Designing a minibinder against exodeoxyribonuclease III

How does a small protein persuade exposed β-strands to give up water? It must replace the hydrogen bonds that water offers their backbone while fitting against the greasy and polar side chains alongside. That is the problem posed by this site on exodeoxyribonuclease III from Percomorphaceae, whose sequence here may be a single domain. All structures and binding effects are a model's plausible guesses, not measurements.

The target: MSLTKLTTWNVKGINNIVKRRKILSSLKKEGAHIAFLQETHLSDFEHAKLRRDWLDQVFYSSFNSKSRGVAILLHKRLPFTLEKCYKDSEGRYVIISGLLYGEKLILGCIYSPNTFEASFYSKLIAPELDQNPDK

The 75-residue starting binder: MEKAIVILAFNDEDGKIILLPAKVERTEEELKKLEKRLREIAKKFSSISVENKKRVIAEIDLDNPEIVKYKAIDD

A model of the two together, with the target as the first chain:
Amino acid sequence: MSLTKLTTWNVKGINNIVKRRKILSSLKKEGAHIAFLQETHLSDFEHAKLRRDWLDQVFYSSFNSKSRGVAILLHKRLPFTLEKCYKDSEGRYVIISGLLYGEKLILGCIYSPNTFEASFYSKLIAPELDQNPDK
Amino acid sequence: MEKAIVILAFNDEDGKIILLPAKVERTEEELKKLEKRLREIAKKFSSISVENKKRVIAEIDLDNPEIVKYKAIDD
Repeated sequence: MSLTKLTTWNVKGINNIVKRRKILSSLKKEGAHIAFLQETHLSDFEHAKLRRDWLDQVFYSSFNSKSRGVAILLHKRLPFTLEKCYKDSEGRYVIISGLLYGEKLILGCIYSPNTFEASFYSKLIAPELDQNPDK
Repeated sequence: MEKAIVILAFNDEDGKIILLPAKVERTEEELKKLEKRLREIAKKFSSISVENKKRVIAEIDLDNPEIVKYKAIDD
């Protein structure tokens, strides 16, 4: 059995460097292979600074340094090979597609500000999500 | 047909956290039914829904993607 540890975390703003370091330290101590962060409140420049020696792949969608923002952080020991990255221009989602252990892996990190709408998610993940309800 | 592992992590402004892992077989025809079928696919795969929490830590078996165990943390 191959277990992968995931954390999804609404961090409610990490533009404060002390809070940012605490959150990253917590992810390291938990041994998270994949971390999904929502409400980062980081610009593109600030999101890029989330990279660490142990988090070698960082994908994000930014709005500004005060609101929104989502990120996917991958542990260096997770051998993910990126093929496509889809990001919202308004900092609400980032979706990555690639290979892990020879299989297709699609990861989506989404902050939905109101009610979940099926049409919103179909537009975000349509090319990457198999719609076979009869299984 | 291509097999894929899909993992979606949602959080909304009401603080609801949804972590949805799935293993699917993809065809192009199925993409055309996307809107209606998102709900139906979610019914067939394991998921967790946790309100008023900020963090979920989960362990997933990628060979059979389902949540093996999880922990919800209230900040």

Binder strand 1 pairs with the target from Lys104 to Ser112, and strand 4 with the target from Thr4 to Asn10. Each design mutates the parent sequence, meaning the best so far. Mutated residues are always the binder's, and the partners they touch are the target's.

Ile7, in strand 1, rests against target Leu6, Phe36 and Leu107, while Leu31, in helix 1, has no steady partner. Tighter or looser binding after p.Ile7Arg and p.Leu31Val? Looser, by prediction. The model cannot place this binder with confidence, so its contacts are unknown. A charge among those greasy side chains is the likely trouble, though Val31 may contribute.

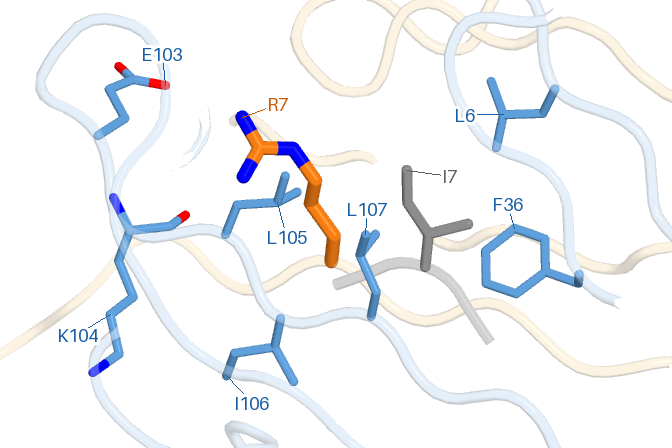
The p.Ile7Arg variant laid onto the parent's pose near target Leu6, Phe36 and Leu107, with the old side chain gray, the new one orange and target residues blue. These views use one predicted model apiece and draw its polar contacts as dashes; the description keeps to bonds found in a majority of the models.

In strand 1, Asn11 touches target Asn10 and Gln38. In strand 4, Arg55 touches Thr7, Trp9, Ser26 and Glu30, and Ala58 pairs with Leu6's backbone. What do p.Asn11Arg, p.Arg55Tyr and p.Ala58Gly do to the interaction? Nothing notable; it is predicted to hold. In a shifted pose, Arg11 forms a salt bridge to Glu39, Tyr55 keeps only Trp9, and Gly58 still pairs. Gains and losses may cancel.

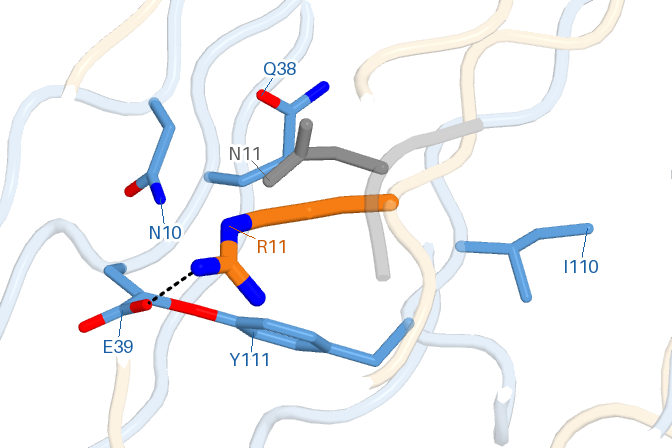
The p.Asn11Arg site with target Asn10, Gln38, Glu39 and Tyr111.

Ala4, in strand 1, touches target Lys104, and Leu38, in helix 2, touches Tyr121. Would p.Ala4Glu with p.Leu38Met tighten or loosen the grip? Neither, the model suggests. Both keep their partners as the pose shifts. Glu4 makes no salt bridge with the lysine, and methionine presumably serves as another greasy side chain.

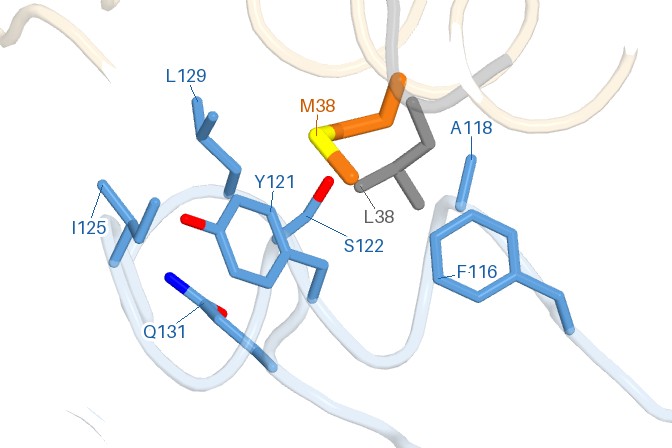
The p.Leu38Met site with target Phe116, Tyr121 and Ile125.

Glu35, in helix 1, has no steady partner, and Val56, in strand 4, pairs with target Thr8 through its backbone. Does the design with p.Glu35Leu and p.Val56Ile bind more tightly than the parent sequence? Yes, more tightly, as modelled. The pose shifts: Leu35 meets Ile125 and Ile56 adds side-chain contact with Thr8, although binder Asn11 loses Asn10 and Gln38. Burying more nonpolar surface probably helps. Both mutations are carried forward.

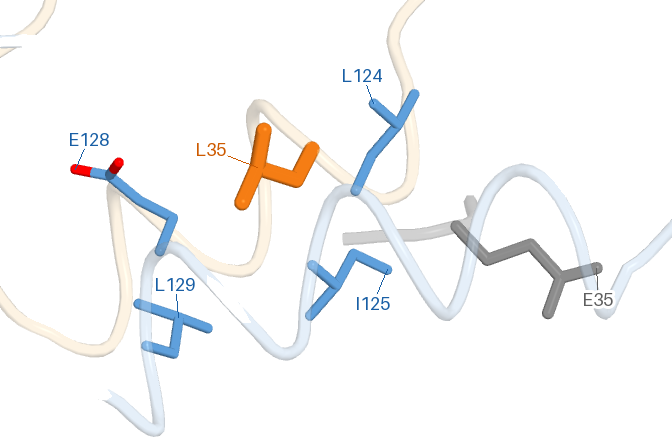
The p.Glu35Leu site with target Leu124, Ile125 and Glu128, the old binder laid onto the new pose.

Ala4 still touches target Lys104, while Ile60, in strand 4, pairs with Thr4 and leans on Leu6. How would you characterise p.Ala4Val with p.Ile60Val? Favourable: predicted binding improves. Val4 also reaches Ile106, Val60 keeps the old contacts, and the shifted pose brings binder Leu35 against Tyr121. Valine suits strands and may cover this surface better than alanine, but the credit cannot be divided. Both join the parent sequence.

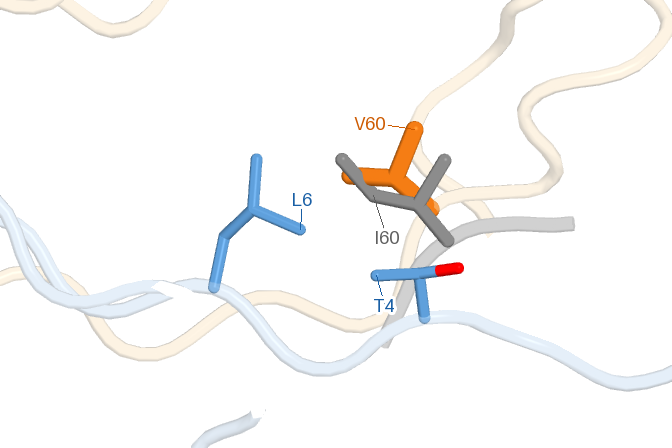
The p.Ile60Val site with target Thr4 and Leu6.

Leu8, in strand 1, now lies on target Gly108. Loop residue Arg37 has no steady partner, and Lys54, in strand 4, pairs with Asn10 and touches Lys12. Is the design with p.Leu8Phe, p.Arg37Asn and p.Lys54Asn an upgrade or a downgrade for binding? A predicted upgrade. Phe8 spans Ile106, Gly108 and Ile110, plausibly because glycine leaves room for a ring. Asn54 keeps the pairing but leaves Lys12, perhaps easing repulsion, and Asn37 stays out of contact. All three are kept.

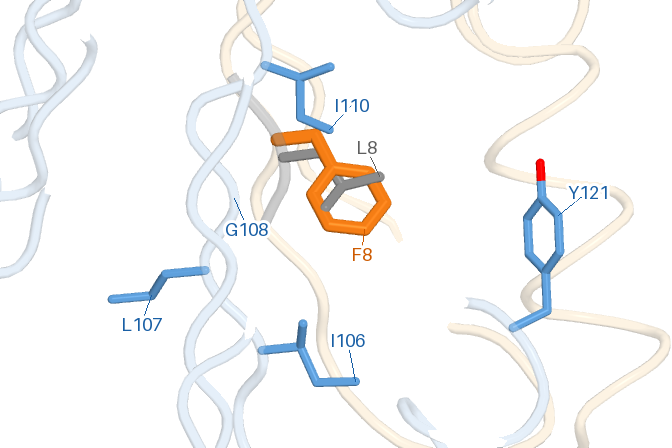
The p.Leu8Phe site with target Ile106, Gly108 and Ile110.

Ala9, in strand 1, touches target Phe36 and pairs with Gly108 and Ile110. Loop residue Glu13 grazes Asn114, and Asp61, in strand 4, grazes Leu3. Tighter or looser after p.Ala9Leu, p.Glu13Ile and p.Asp61Pro? Looser, the model says. Leu9 adds Thr8 and Gln38, Ile13 has no steady partner, and Pro61 meets Leu3. Extra contact need not mean a better fit: leucine may crowd the site, or proline may strain the strand.

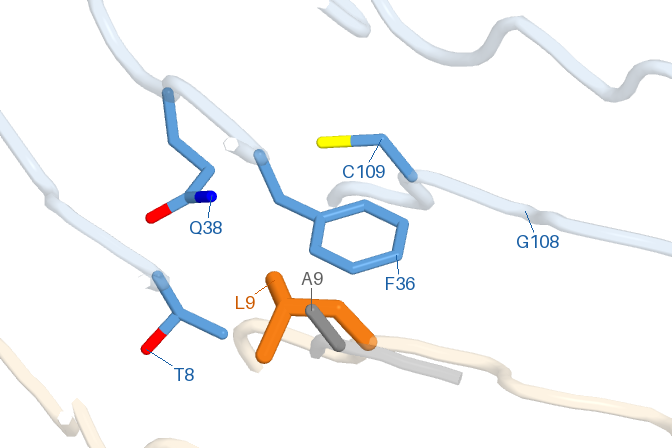
The p.Ala9Leu site with target Thr8, Phe36 and Gln38.

Ala9 again starts against target Phe36, while loop residue Asp63 has no steady partner. What do p.Ala9Asp and p.Asp63Tyr do to the interaction? They are predicted to loosen it greatly. The pose shifts, Asp9 loses Phe36 and its backbone pairing, and binder Ile7 comes away from Leu6 and Ile106. Tyr63 makes no lasting contact. The cost of stripping water from a carboxylate probably disrupts the strand.

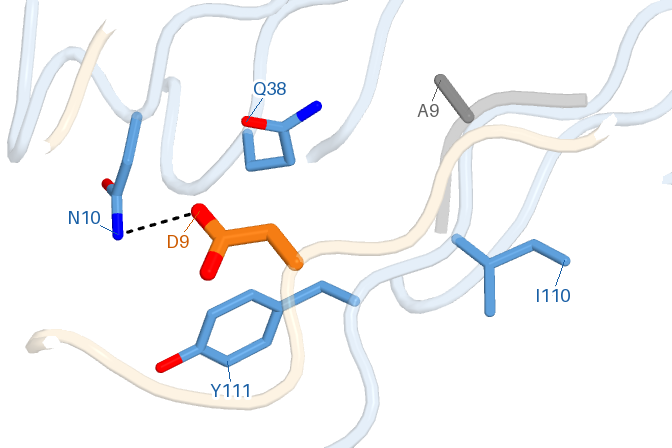
The p.Ala9Asp site with target Asn10, Gln38, Ile110 and Tyr111, the old binder laid onto the new pose.

In strand 4, Asn54 pairs with target Asn10, and Ile56 bonds to Thr7 and Thr8 while leaning on the latter. Would p.Asn54Phe with p.Ile56Trp tighten or loosen the grip? Loosen it, and by a wide predicted margin. Yet the backbone bonds survive, Phe54 touches Asn10 and Lys12, and binder Arg55 merely loses its bond to Thr7. The contacts explain little; two large rings may sit poorly on this rather polar stretch.

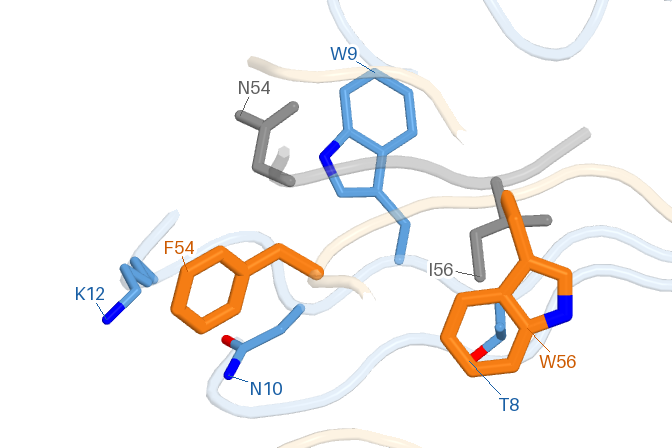
The p.Ile56Trp and p.Asn54Phe sites with target Thr8, Trp9, Asn10 and Lys12.

Ala9 lies against target Phe36, Arg55 bonds to Thr7 and Ser26 and touches Trp9, and Ile57 brushes Leu6, Thr7 and Glu30. Do p.Ala9Asp, p.Arg55Gln and p.Ile57Val give tighter binding than the parent sequence? No, far looser, as computed. Gln55 touches Thr7 and Trp9 without those hydrogen bonds, and Val57 meets Lys5. Strand 1 comes unpaired much as before, with different accompanying mutations, which points to Asp9.

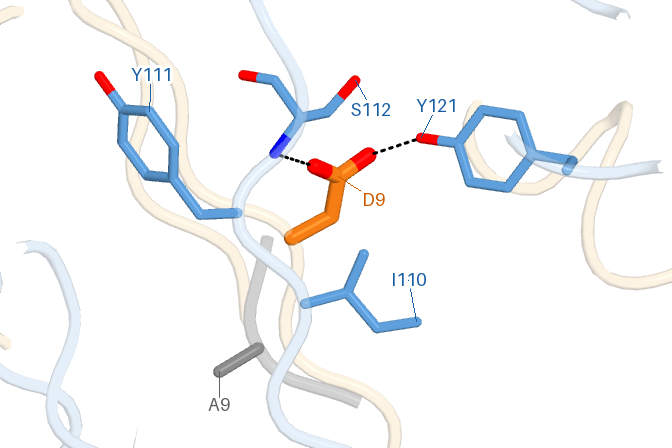
The p.Ala9Asp site with target Ile110, Tyr111 and Ser112, the old binder laid onto the new pose.

In strand 1, Val6 touches target Ile106, and Ile7 touches Leu6, Phe36 and Leu107; Ile56 rests on Thr8. How would you characterise p.Val6Arg, p.Ile7Leu and p.Ile56Thr together? Strongly unfavourable: predicted binding suffers badly. In a shifted pose, Arg6 gains a salt bridge to Glu128, but Leu7 loses Leu6 and Phe36, and Thr56 keeps only its backbone pairing with Thr8. The new ion pair apparently cannot repay the lost packing.

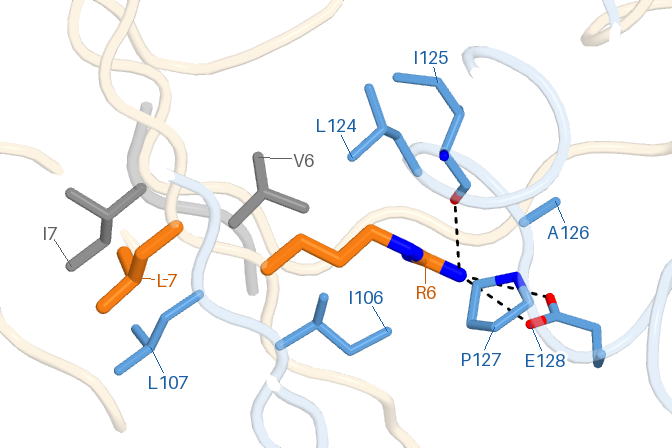
The p.Ile7Leu and p.Val6Arg sites with target Ile106, Leu107, Ile125 and Glu128.

Lys16 in strand 2, Arg39 in helix 2 and Ser46 in a loop all lack steady partners. Are p.Lys16Glu, p.Arg39Lys and p.Ser46Asp an upgrade or a downgrade? An upgrade in predicted binding. The new residues also stay off the target, while binder Asn11 regains Gln38 and backbone pairing with Ser112. The effect seems indirect, perhaps through the fold or a more negative overall charge. All three are carried forward.

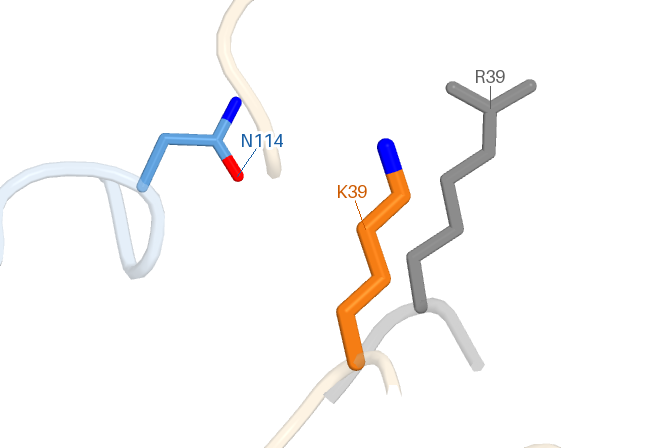
The p.Arg39Lys site with target Asn114.

Val6 touches target Ile106, and loop residue Asn52 has no steady partner. Tighter or looser after p.Val6Leu and p.Asn52Gly? Neither, really, in the model. Leu6 keeps Ile106 and Gly52 stays clear, while binder Asp75 gains a hydrogen bond to Trp9. Either aliphatic side chain seems adequate at position 6.

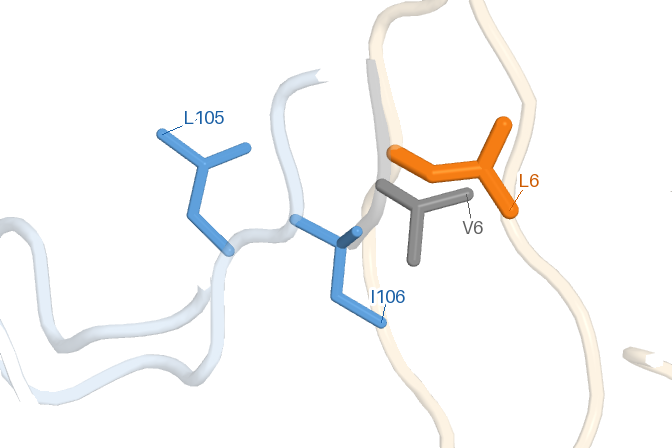
The p.Val6Leu site with target Leu105 and Ile106.

Neither Ile41, in helix 2, nor Pro65, in a loop, holds the target. What do p.Ile41Leu and p.Pro65Gly do to the interaction? They loosen it, by prediction. No contact changes to explain this. Altered internal packing or a floppier loop might be responsible.

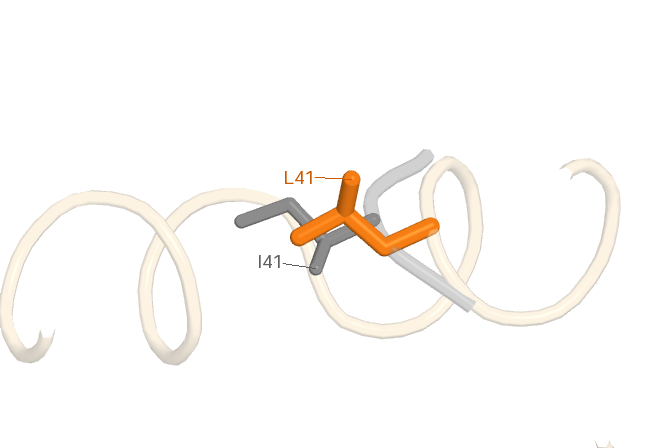
The p.Ile41Leu site, with no target residue near enough to draw.

Ala42, next to Ile41 in helix 2, likewise has no steady partner. Would p.Ile41Leu with p.Ala42Leu tighten or loosen the grip? Loosen it, the model expects. Neither leucine engages the target, but contacts elsewhere rearrange: binder Phe8 loses Ile106 and Val4 loses Leu105. A repacked helix may disturb strand 1.

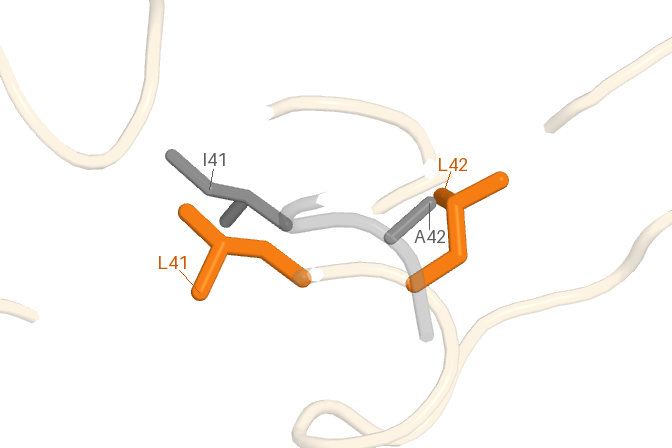
The p.Ile41Leu and p.Ala42Leu sites, with no target residue near enough to draw.

Loop residue Phe45, like Ile41, makes no lasting target contact. Does the design with p.Ile41Leu and p.Phe45Gly bind more tightly than the parent sequence? No, less tightly, as predicted. Both remain off the target, and losing the ring may weaken the fold. Leu41 is common to three weaker designs, making it suspect, although it is never tested alone.

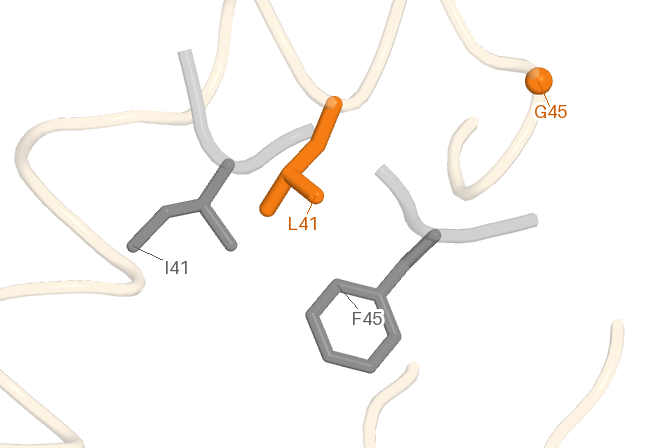
The p.Ile41Leu and p.Phe45Gly sites, with no target residue near enough to draw.

Loop residue Arg26 touches target Lys104 despite their like charges, while Ser47, in a loop, and Ser49, in strand 3, have no steady partners. How would you characterise p.Arg26Ile, p.Ser47Ala and p.Ser49Thr? Unfavourable: modelled binding suffers. None of the replacements holds the target, and binder Val4 and Glu59 lose Leu105 and Lys5, respectively. Any relief from repulsion seems outweighed by lost packing or changes within the binder.

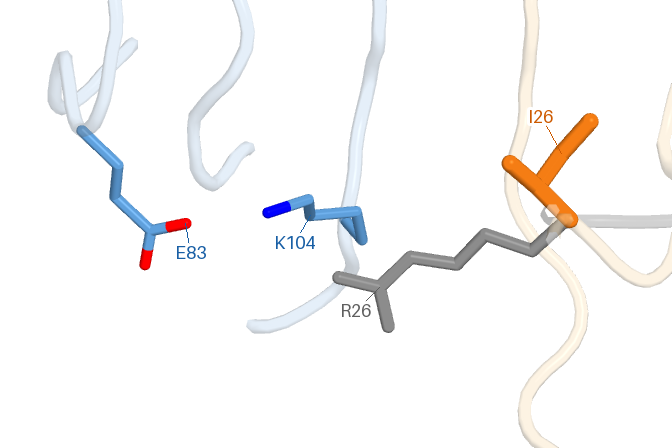
The p.Arg26Ile site with target Glu83 and Lys104.

Val6 sits on target Ile106, with Ser49 and Asn52 out of steady contact. Are p.Val6Leu, p.Ser49Thr and p.Asn52Gly an upgrade or a downgrade? Neither; the prediction is a sideways move. Leu6 again keeps Ile106, the other two stay clear, and binder Val4 loses Leu105. Thr49 appears tolerated, so it is an unlikely cause of the previous decline.

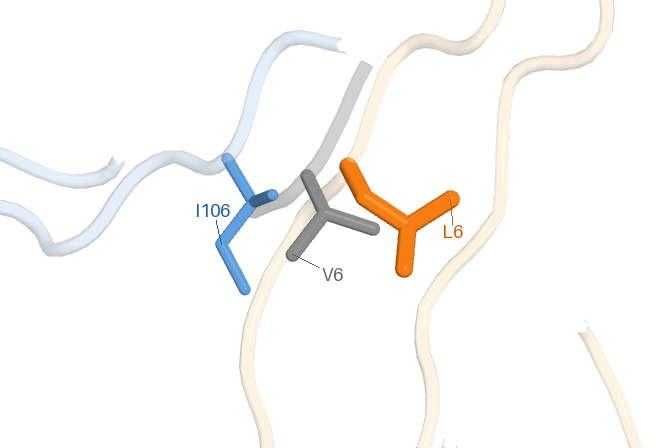
The p.Val6Leu site with target Ile106.

Again Val6 touches target Ile106, while Ala42 and Ser47 have no steady partners. Tighter or looser after p.Val6Leu, p.Ala42Leu and p.Ser47Ala? Looser, as computed. Leu6 keeps Ile106 and Leu42 reaches Phe116, but binder Glu59 loses Lys5. Since Leu6 is tolerated elsewhere, suspicion falls on Leu42 or the noncontacting Ala47, each already seen in a weaker design.

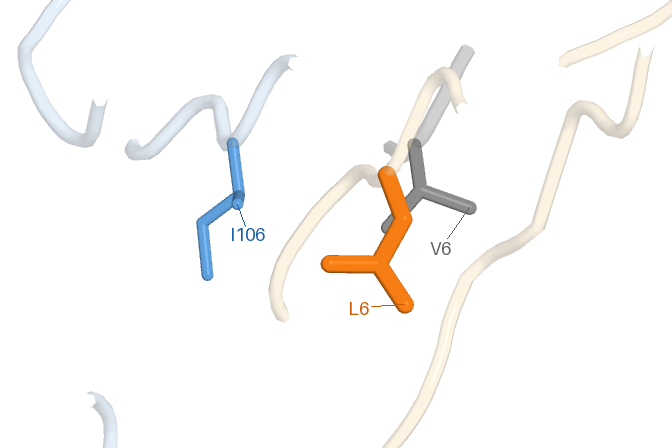
The p.Val6Leu site beside target Ile106.

The best design is therefore the twelfth, with a confidently modelled interface and far better predicted binding than the start. It carries p.Ala4Val, p.Leu8Phe, p.Lys16Glu, p.Glu35Leu, p.Arg37Asn, p.Arg39Lys, p.Ser46Asp, p.Lys54Asn, p.Val56Ile and p.Ile60Val.

Its sequence: MEKVIVIFAFNDEDGEIILLPAKVERTEEELKKLLKNLKEIAKKFDSISVENKNRIIAEVDLDNPEIVKYKAIDD

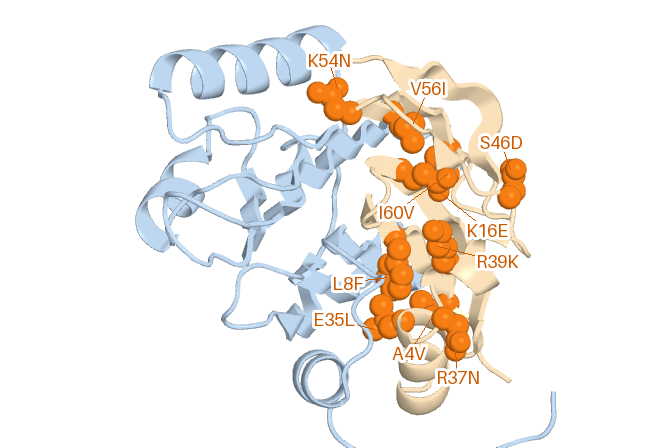
The final complex, with the target pale blue, the binder pale orange and side chains changed from the start as orange spheres.

So what does this target want? The predictions favour two well-paired binder strands with closely fitted, largely nonpolar side chains. In strand 1, that means valine at 4, valine or leucine at 6, isoleucine at 7 against target Phe36 and Leu107, phenylalanine at 8 over target Gly108, and a small alanine at 9. In strand 4, they favour asparagine at 54, isoleucine at 56 and valine at 60, with Arg55 supplying polar contacts that may be replaceable. Leucine at 35 covers target Ile95, Leu124 and Ile125.

The predictions argue against charge at binder positions 7 and 9, paired aromatic rings at 54 and 56, and trading close packing for a salt bridge. They also favour leaving Ile41 and Ala42 alone, although neither touches the target. Because the mutations come in groups, each single-residue preference remains an inference.